Side-chain replacements in a minibinder against a Virgibacillus glutaredoxin family protein

A tyrosine on a strand near the target's N-terminus is the landmark of this site, offering both an aromatic ring and a hydroxyl. Around it lie a short loop, a helix bearing methionine, leucine and glutamate, and the chain's final isoleucine. The target is a glutaredoxin family protein from Virgibacillus, and the binder is a helical minibinder of 65 residues. Nothing was measured in a lab: every structure and outcome is a computed prediction.

Target sequence: MNYSITICSSDSCRFCIKLKKWLDESGISYINKDVNDKDVLEEFNNYNVNAIPFTIIFDENSRKEEKITGFNPEKIMNILENLI

Starting binder: NRQNIQNLHVLKTLVLRKAKTGAEKREARRFVREFDRAEAAGELTPRVVRRLLRVALRIKRELDQ

Predicted structure:
Amino acid sequence: MNYSITICSSDSCRFCIKLKKWLDESGISYINKDVNDKDVLEEFNNYNVNAIPFTIIFDENSRKEEKITGFNPEKIMNILENLI
Amino acid sequence: NRQNIQNLHVLKTLVLRKAKTGAEKREARRFVREFDRAEAAGELTPRVVRRLLRVALRIKRELDQ
Repeated sequence: MNYSITICSSDSCRFCIKLKKWLDESGISYINKDVNDKDVLEEFNNYNVNAIPFTIIFDENSRKEEKITGFNPEKIMNILENLI
Repeated sequence: NRQNIQNLHVLKTLVLRKAKTGAEKREARRFVREFDRAEAAGELTPRVVRRLLRVALRIKRELDQ
């Protein structure tokens, strides 16, 4: 089963730090995209979301994205449970 | 093999969250110990990972009932 996890975040965002720490402690790999990077910010704005952390879980099989706004490990785990 | 190891980490988190009864917790912890031991020893070969995945997925199915 193939999926990817991307976190749009900033190093100055406490909930971003908390979410990434939780993922690290759980051993769950993710791609970090720093919204201070101009190309990342443009991509992030295209989702029409203005809050971080912003999580994208991409299912390579269905080619669908699940989007989570804010610190929500429970929703992340519920989505991952359905993918595996 | 990297995706399968990622899935083992997700399953570890899931079974620890979902186990409620003492029997469920003991079974979940037994799997977690086995996975953690193999990872620490650098012994997560494709064969070992597939076996651990089968065990973890069985535990998940039981917990979903």

Each mutant is made from the running best and compared with it, beginning with the starting binder. All replacements are in the binder.

1. In helix 1, binder Q6 lies against target Y3, I28 and S29 and hydrogen-bonds to the S29 backbone, while binder T13 touches target M77. Does Q6M+T13N make the binder bind better? No, predicted binding stays about the same. M6 loses the hydrogen bond but also reaches target I5, and N13 exchanges M77 for a hydrogen bond to the target's S26 backbone. These trades may cancel out.

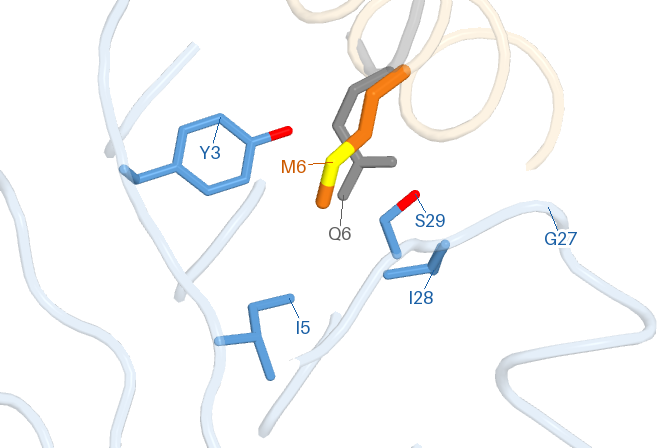
Q6M beside target Y3, I5, I28 and S29, with the old side chain gray, the new one orange and target residues blue. Throughout, dashed lines are the polar contacts of just the one model drawn; the text follows the consensus of the predictions, so the two can differ.

2. Binder Q6 spans target Y3, I28 and S29, and L14, also in helix 1, covers target M77 and E81. Would Q6T+L14V make the binder better? Probably not; it looks unchanged. T6 hydrogen-bonds to target S29 and its backbone, while the shorter V14 loses M77. Binder R17 forms a salt bridge with target E81, which may help offset the lost packing.

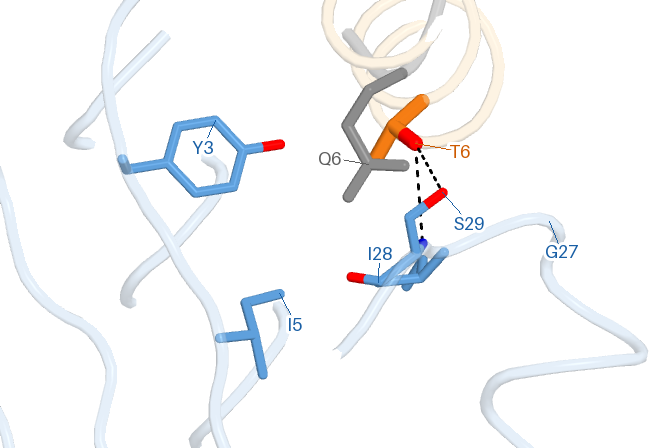
Q6T beside target Y3, I28 and S29.

3. Is Q6V, replacing the glutamine that bonds to the target's S29 backbone, an upgrade? No, it is predicted to be a large downgrade. The model finds no reliable bound arrangement. Valine has neither threonine's hydroxyl nor methionine's reach, so in this version of the binder it may leave the loop poorly held.

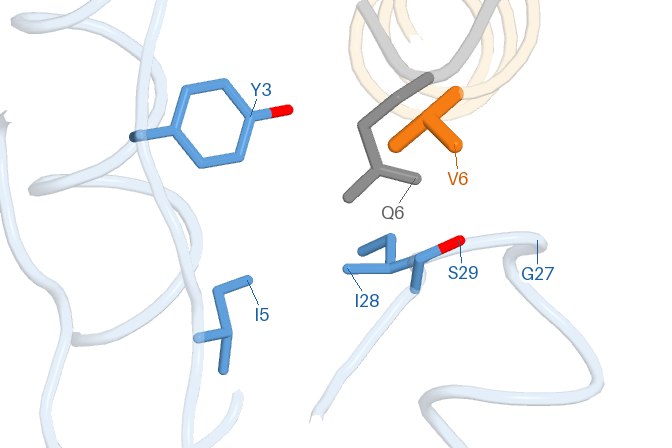
Q6V beside target Y3, I28 and S29.

4. Binder N7, in helix 1, hydrogen-bonds to target Y3 and touches I84; binder T13 meets target M77. Is N7H+T13L likely to improve, impair or maintain binding? It likely impairs it. L13 touches target S26 as well as M77, but H7 gives up the Y3 bond and meets target M1 instead. Losing that bond is a plausible cause, though the replacements are not separated.

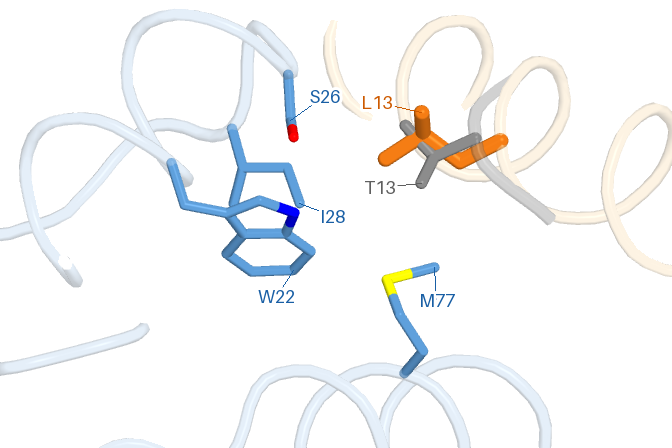
T13L beside target W22, S26, I28 and M77.

5. In helix 1, binder H9 rests on target G27 and binder T13 on target M77. Does H9W+T13H strengthen binding? No, the mutant is predicted to bind far worse, with no convincing complex. Glycine lets a helix approach closely, so tryptophan may be too bulky there, although H13 could also be responsible.

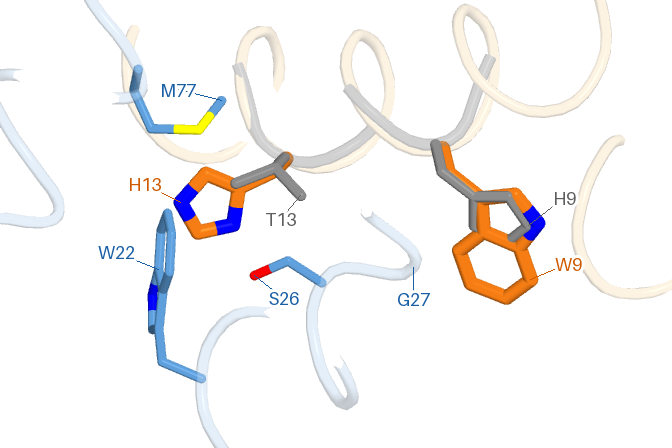
H9W+T13H beside target W22, S26, G27 and M77.

6. Binder K18, in helix 1, forms a salt bridge with target E81, which K60 in helix 3 also touches. Would K18R+K60P make a better binder? Probably not; it looks worse. R18 pairs with target E74 and E81 and hydrogen-bonds to N78, but P60 has no lasting contact. Proline disrupts helices, which may outweigh the added polar bonds.

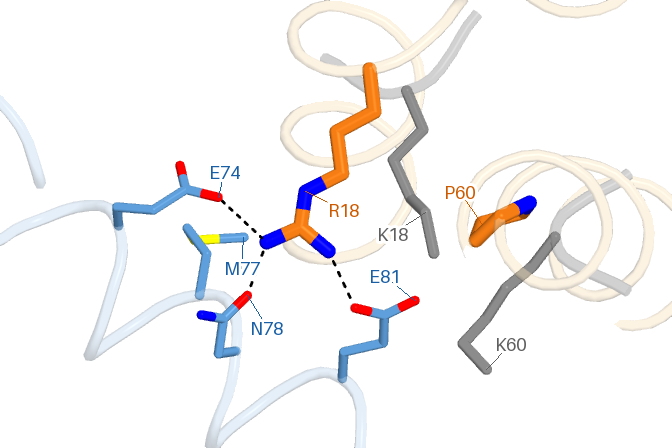
K18R+K60P beside target E74, M77, N78 and E81.

7. Binder T13 touches target M77, and D64, at the end of helix 3, sits close to the similarly charged target E81. Is T13I+D64S an upgrade? Yes, a predicted upgrade, and it becomes the running best. I13 contacts target S26 and M77, S64 makes no steady contact, and binder R17 shifts from target M77 to a hydrogen bond with N78. Better nonpolar packing, relief of charge repulsion or both could explain the gain.

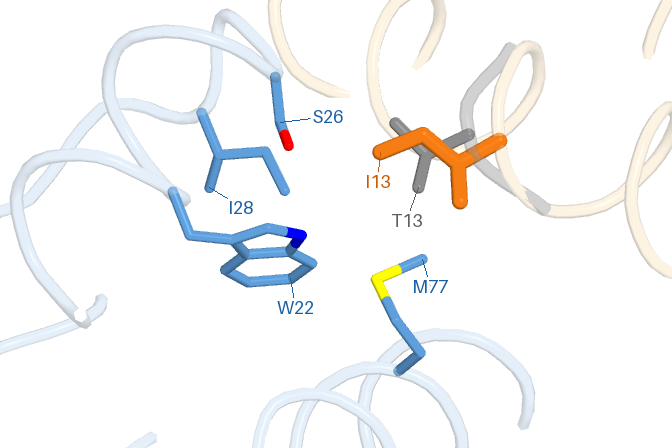
T13I beside target W22, S26, I28 and M77.

8. Binder Q6 now touches target I28 and hydrogen-bonds to S29 and its backbone, while binder H9 still lies on target G27. Should Q6L+H9D improve, impair or maintain binding? It likely impairs it severely, and the binder cannot be placed with confidence. Leucine cannot make those hydrogen bonds, and aspartate may put a charge against the loop's backbone carbonyls. Either could be costly.

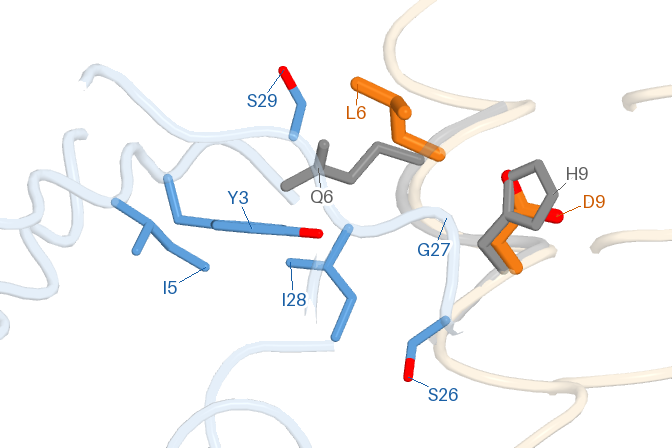
Q6L+H9D beside target Y3, S26, G27, I28 and S29.

9. Binder Q6 holds target I28 and S29, whereas L57 in helix 3 only grazes target I84. Does Q6W+L57W give tighter binding? No, predicted binding falls sharply, leaving no trustworthy pose to inspect. The large rings may crowd the interface or disturb the packing between the binder's own helices.

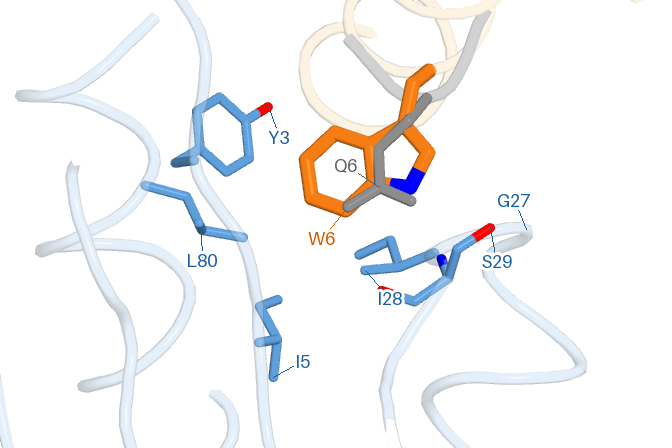
Q6W beside target Y3, I28, S29 and L80.

10. Binder V10, in the middle of helix 1, nestles among target I28, L80 and I84. Would V10L make the binder better? Probably not; it looks far worse, and no dependable complex emerges. Leucine is nonpolar too, but it is longer and branches farther out, which suggests that this hydrophobic patch demands a particular shape.

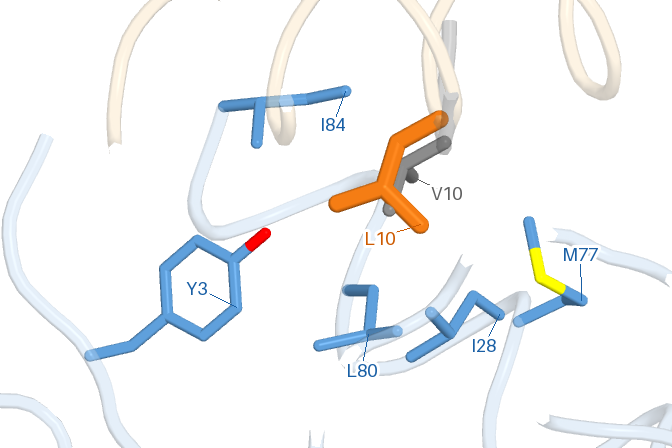
V10L beside target Y3, I28, M77, L80 and I84.

11. Binder Q6 meets target I28 and S29, and binder I13 meets target S26 and M77. Is Q6M+I13Y an upgrade? No, the prediction is more of a sidegrade. M6 again swaps hydrogen bonding for packing that extends to target Y3 and I5. Y13 keeps M77, while binder H9 takes over target S26. The interface seems to rearrange without net benefit.

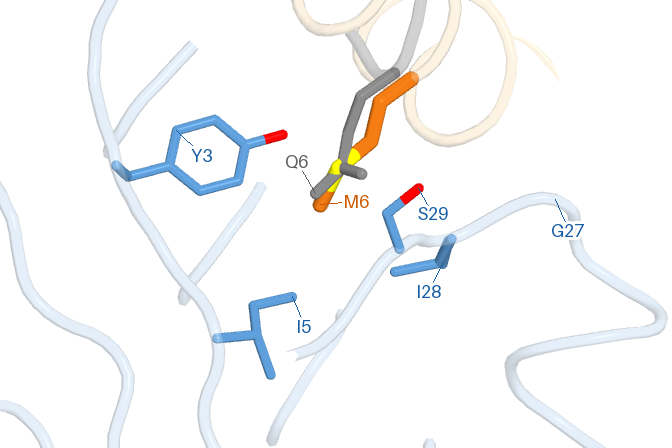
Q6M beside target Y3, I5, I28 and S29.

12. Binder Q6 hydrogen-bonds to target S29, and A56 in helix 3 has no steady target contact. Is Q6V+A56G expected to improve, impair or maintain binding? It likely improves it, and this mutant becomes the running best. V6 only brushes target Y3, G27, I28 and S29, and G56 stays off the interface, so the contacts do not explain the gain. Since Q6V alone fares badly in the starting binder, its effect appears to depend on A56G, the inherited T13I+D64S, or both.

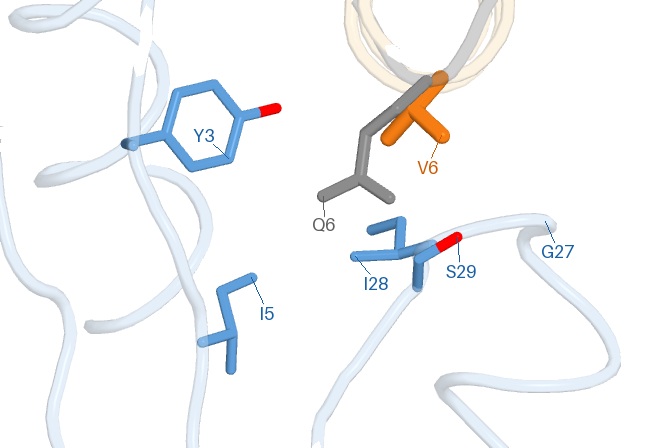
Q6V beside target Y3, G27, I28 and S29.

13. Binder V10 sits among target I28, L80 and I84, and binder I13 touches target M77. Does V10A+I13L help the binder bind? No, it is predicted to bind far worse, without a credible docking position. Alanine may underfill the space that leucine seems to overfill. L13 could share the blame, as the earlier mutant containing it also fares poorly.

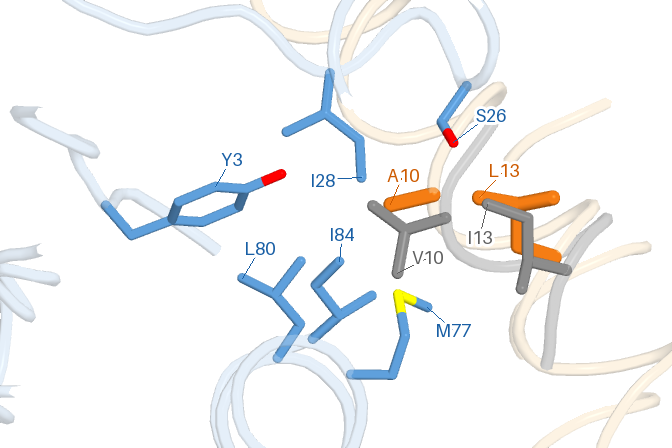
V10A+I13L beside target S26, I28, M77, L80 and I84.

14. At the start of helix 1, binder Q3 now hydrogen-bonds to target Y3; binder K18 lies against target E81 and forms a salt bridge with it. Would Q3L+K18N make the binder better? Probably, yes, and it becomes the running best. L3 lies against target N2 and Y3, binder N7 gains packing on that tyrosine, and N18 hydrogen-bonds to target E81. Either the added packing or the shorter, less flexible partner for E81 might account for this.

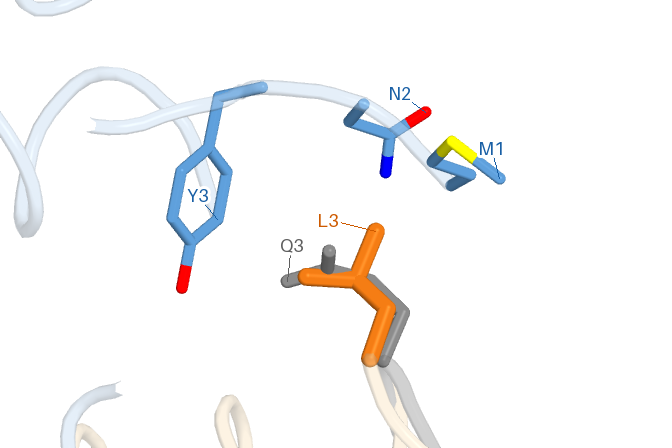
Q3L beside target M1, N2 and Y3.

15. Neither binder R2 in helix 1 nor A38 in helix 2 has a lasting contact with the target. Is R2K+A38K an upgrade? No, it is a predicted sidegrade. Both lysines also stay clear of the target, so the extra positive charge presumably finds no partner there.

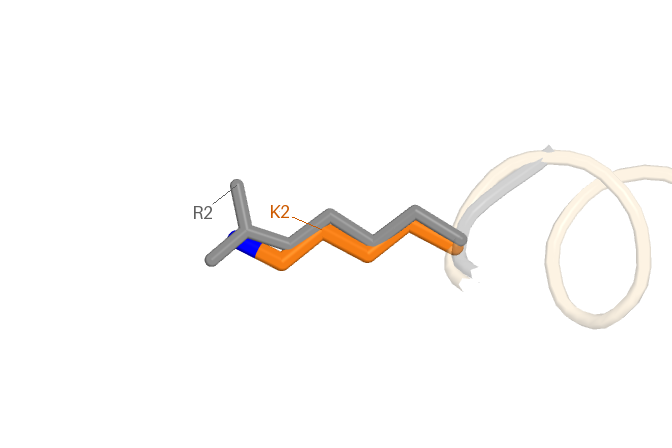
R2K, with no target residue close enough to be drawn.

16. Binder R2 makes no steady target contact. Will R2K by itself improve, impair or maintain binding? It likely maintains it. K2 keeps the charge and is just as uninvolved. Together with the previous mutant, this suggests that A38K has little effect either.

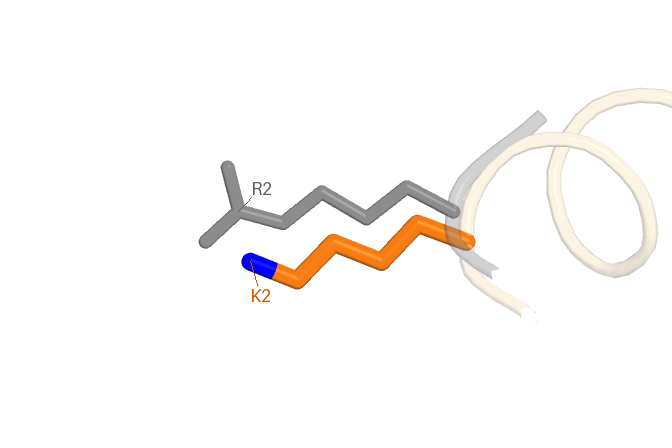
R2K alone, with no target residue near enough to show.

17. Binder L3 rests against target N2 and Y3. Does L3Q, restoring the original glutamine, make the binder bind better? Yes, predicted binding goes up, giving a new running best. Q3 only skims target M1 and Y3, and binder N7 loses its packing on Y3, so the contacts offer no clear reason. This design differs from mutant 12 only by K18N, which points to N18 as the source of the gain in mutant 14.

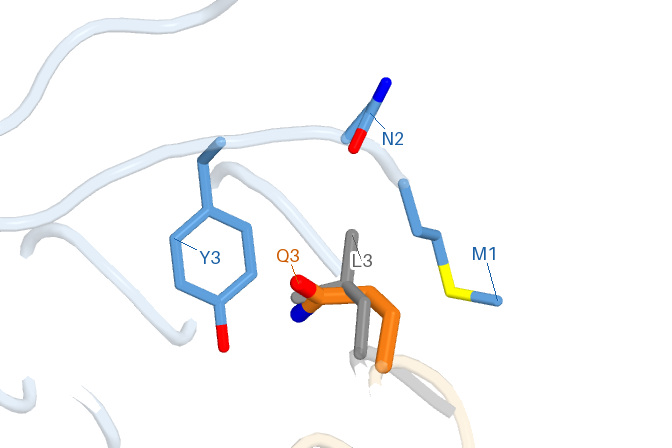
L3Q beside target M1, N2 and Y3.

18. Binder N7 hydrogen-bonds to target Y3, while S64 in helix 3 has no steady contact. Would N7L+S64V make a better binder? Probably not; it looks far worse, and the model no longer settles on a complex. Leucine cannot bond to the tyrosine hydroxyl. Both mutants that replace N7 lose ground, suggesting that this bond matters, although each carries a second replacement.

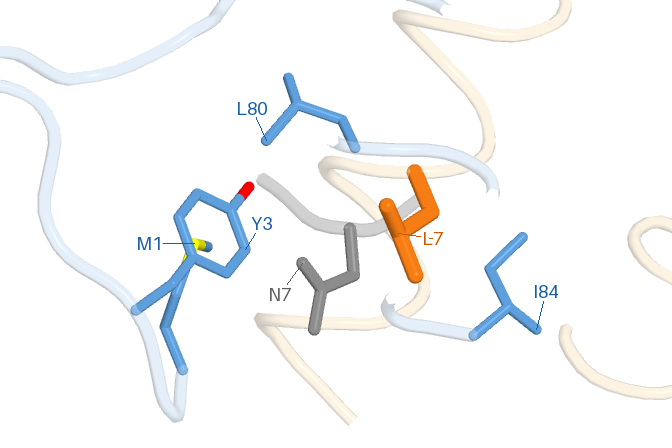
N7L beside target M1, Y3, L80 and I84.

The overall best is mutant 17, which carries Q6V+T13I+K18N+A56G+D64S. It is predicted to bind far better than the starting binder, and its interface is modelled with confidence.

Final binder: NRQNIVNLHVLKILVLRNAKTGAEKREARRFVREFDRAEAAGELTPRVVRRLLRVGLRIKRELSQ

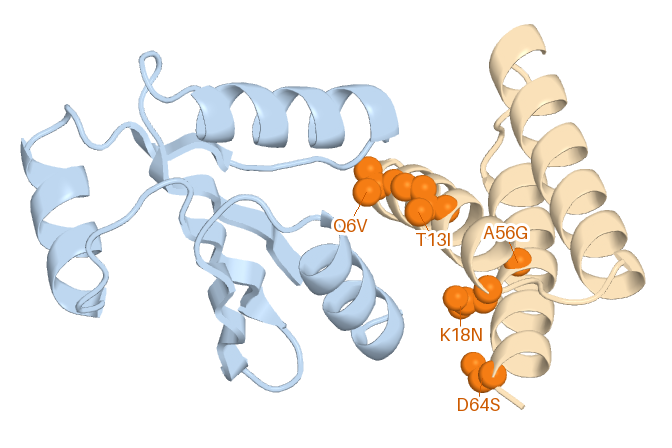
The final complex, with the target pale blue, the binder pale orange and side chains that differ from the start as orange spheres.

The predictions favor a binder that presents a closely fitted nonpolar face along helix 1. Valine at binder position 10 suits target I28, L80 and I84, with L11, I13 and L14 extending the cover across target I84 and M77. At the edges, the modelled interface has binder N7 hydrogen-bonded to target Y3 and binder H9 against target G27.

Around target E81, the predictions favor polar or positive partners: asparagine at binder position 18, R17, which also bonds to target N78, and K60, which reaches the target's E81 and I84 backbones from helix 3. A neutral serine at binder position 64 may help by removing repulsion. Binder position 3 does better with glutamine than leucine, and valine at position 6 succeeds only alongside other replacements.

The predictions argue most directly against enlarging binder V10. Less certainly, because these replacements come in pairs, they discourage shrinking V10, replacing N7, leucine at 13, tryptophan or aspartate at 9, leucine or tryptophan at 6, and tryptophan at 57 or proline at 60. Additional contacts alone do not guarantee better predicted binding.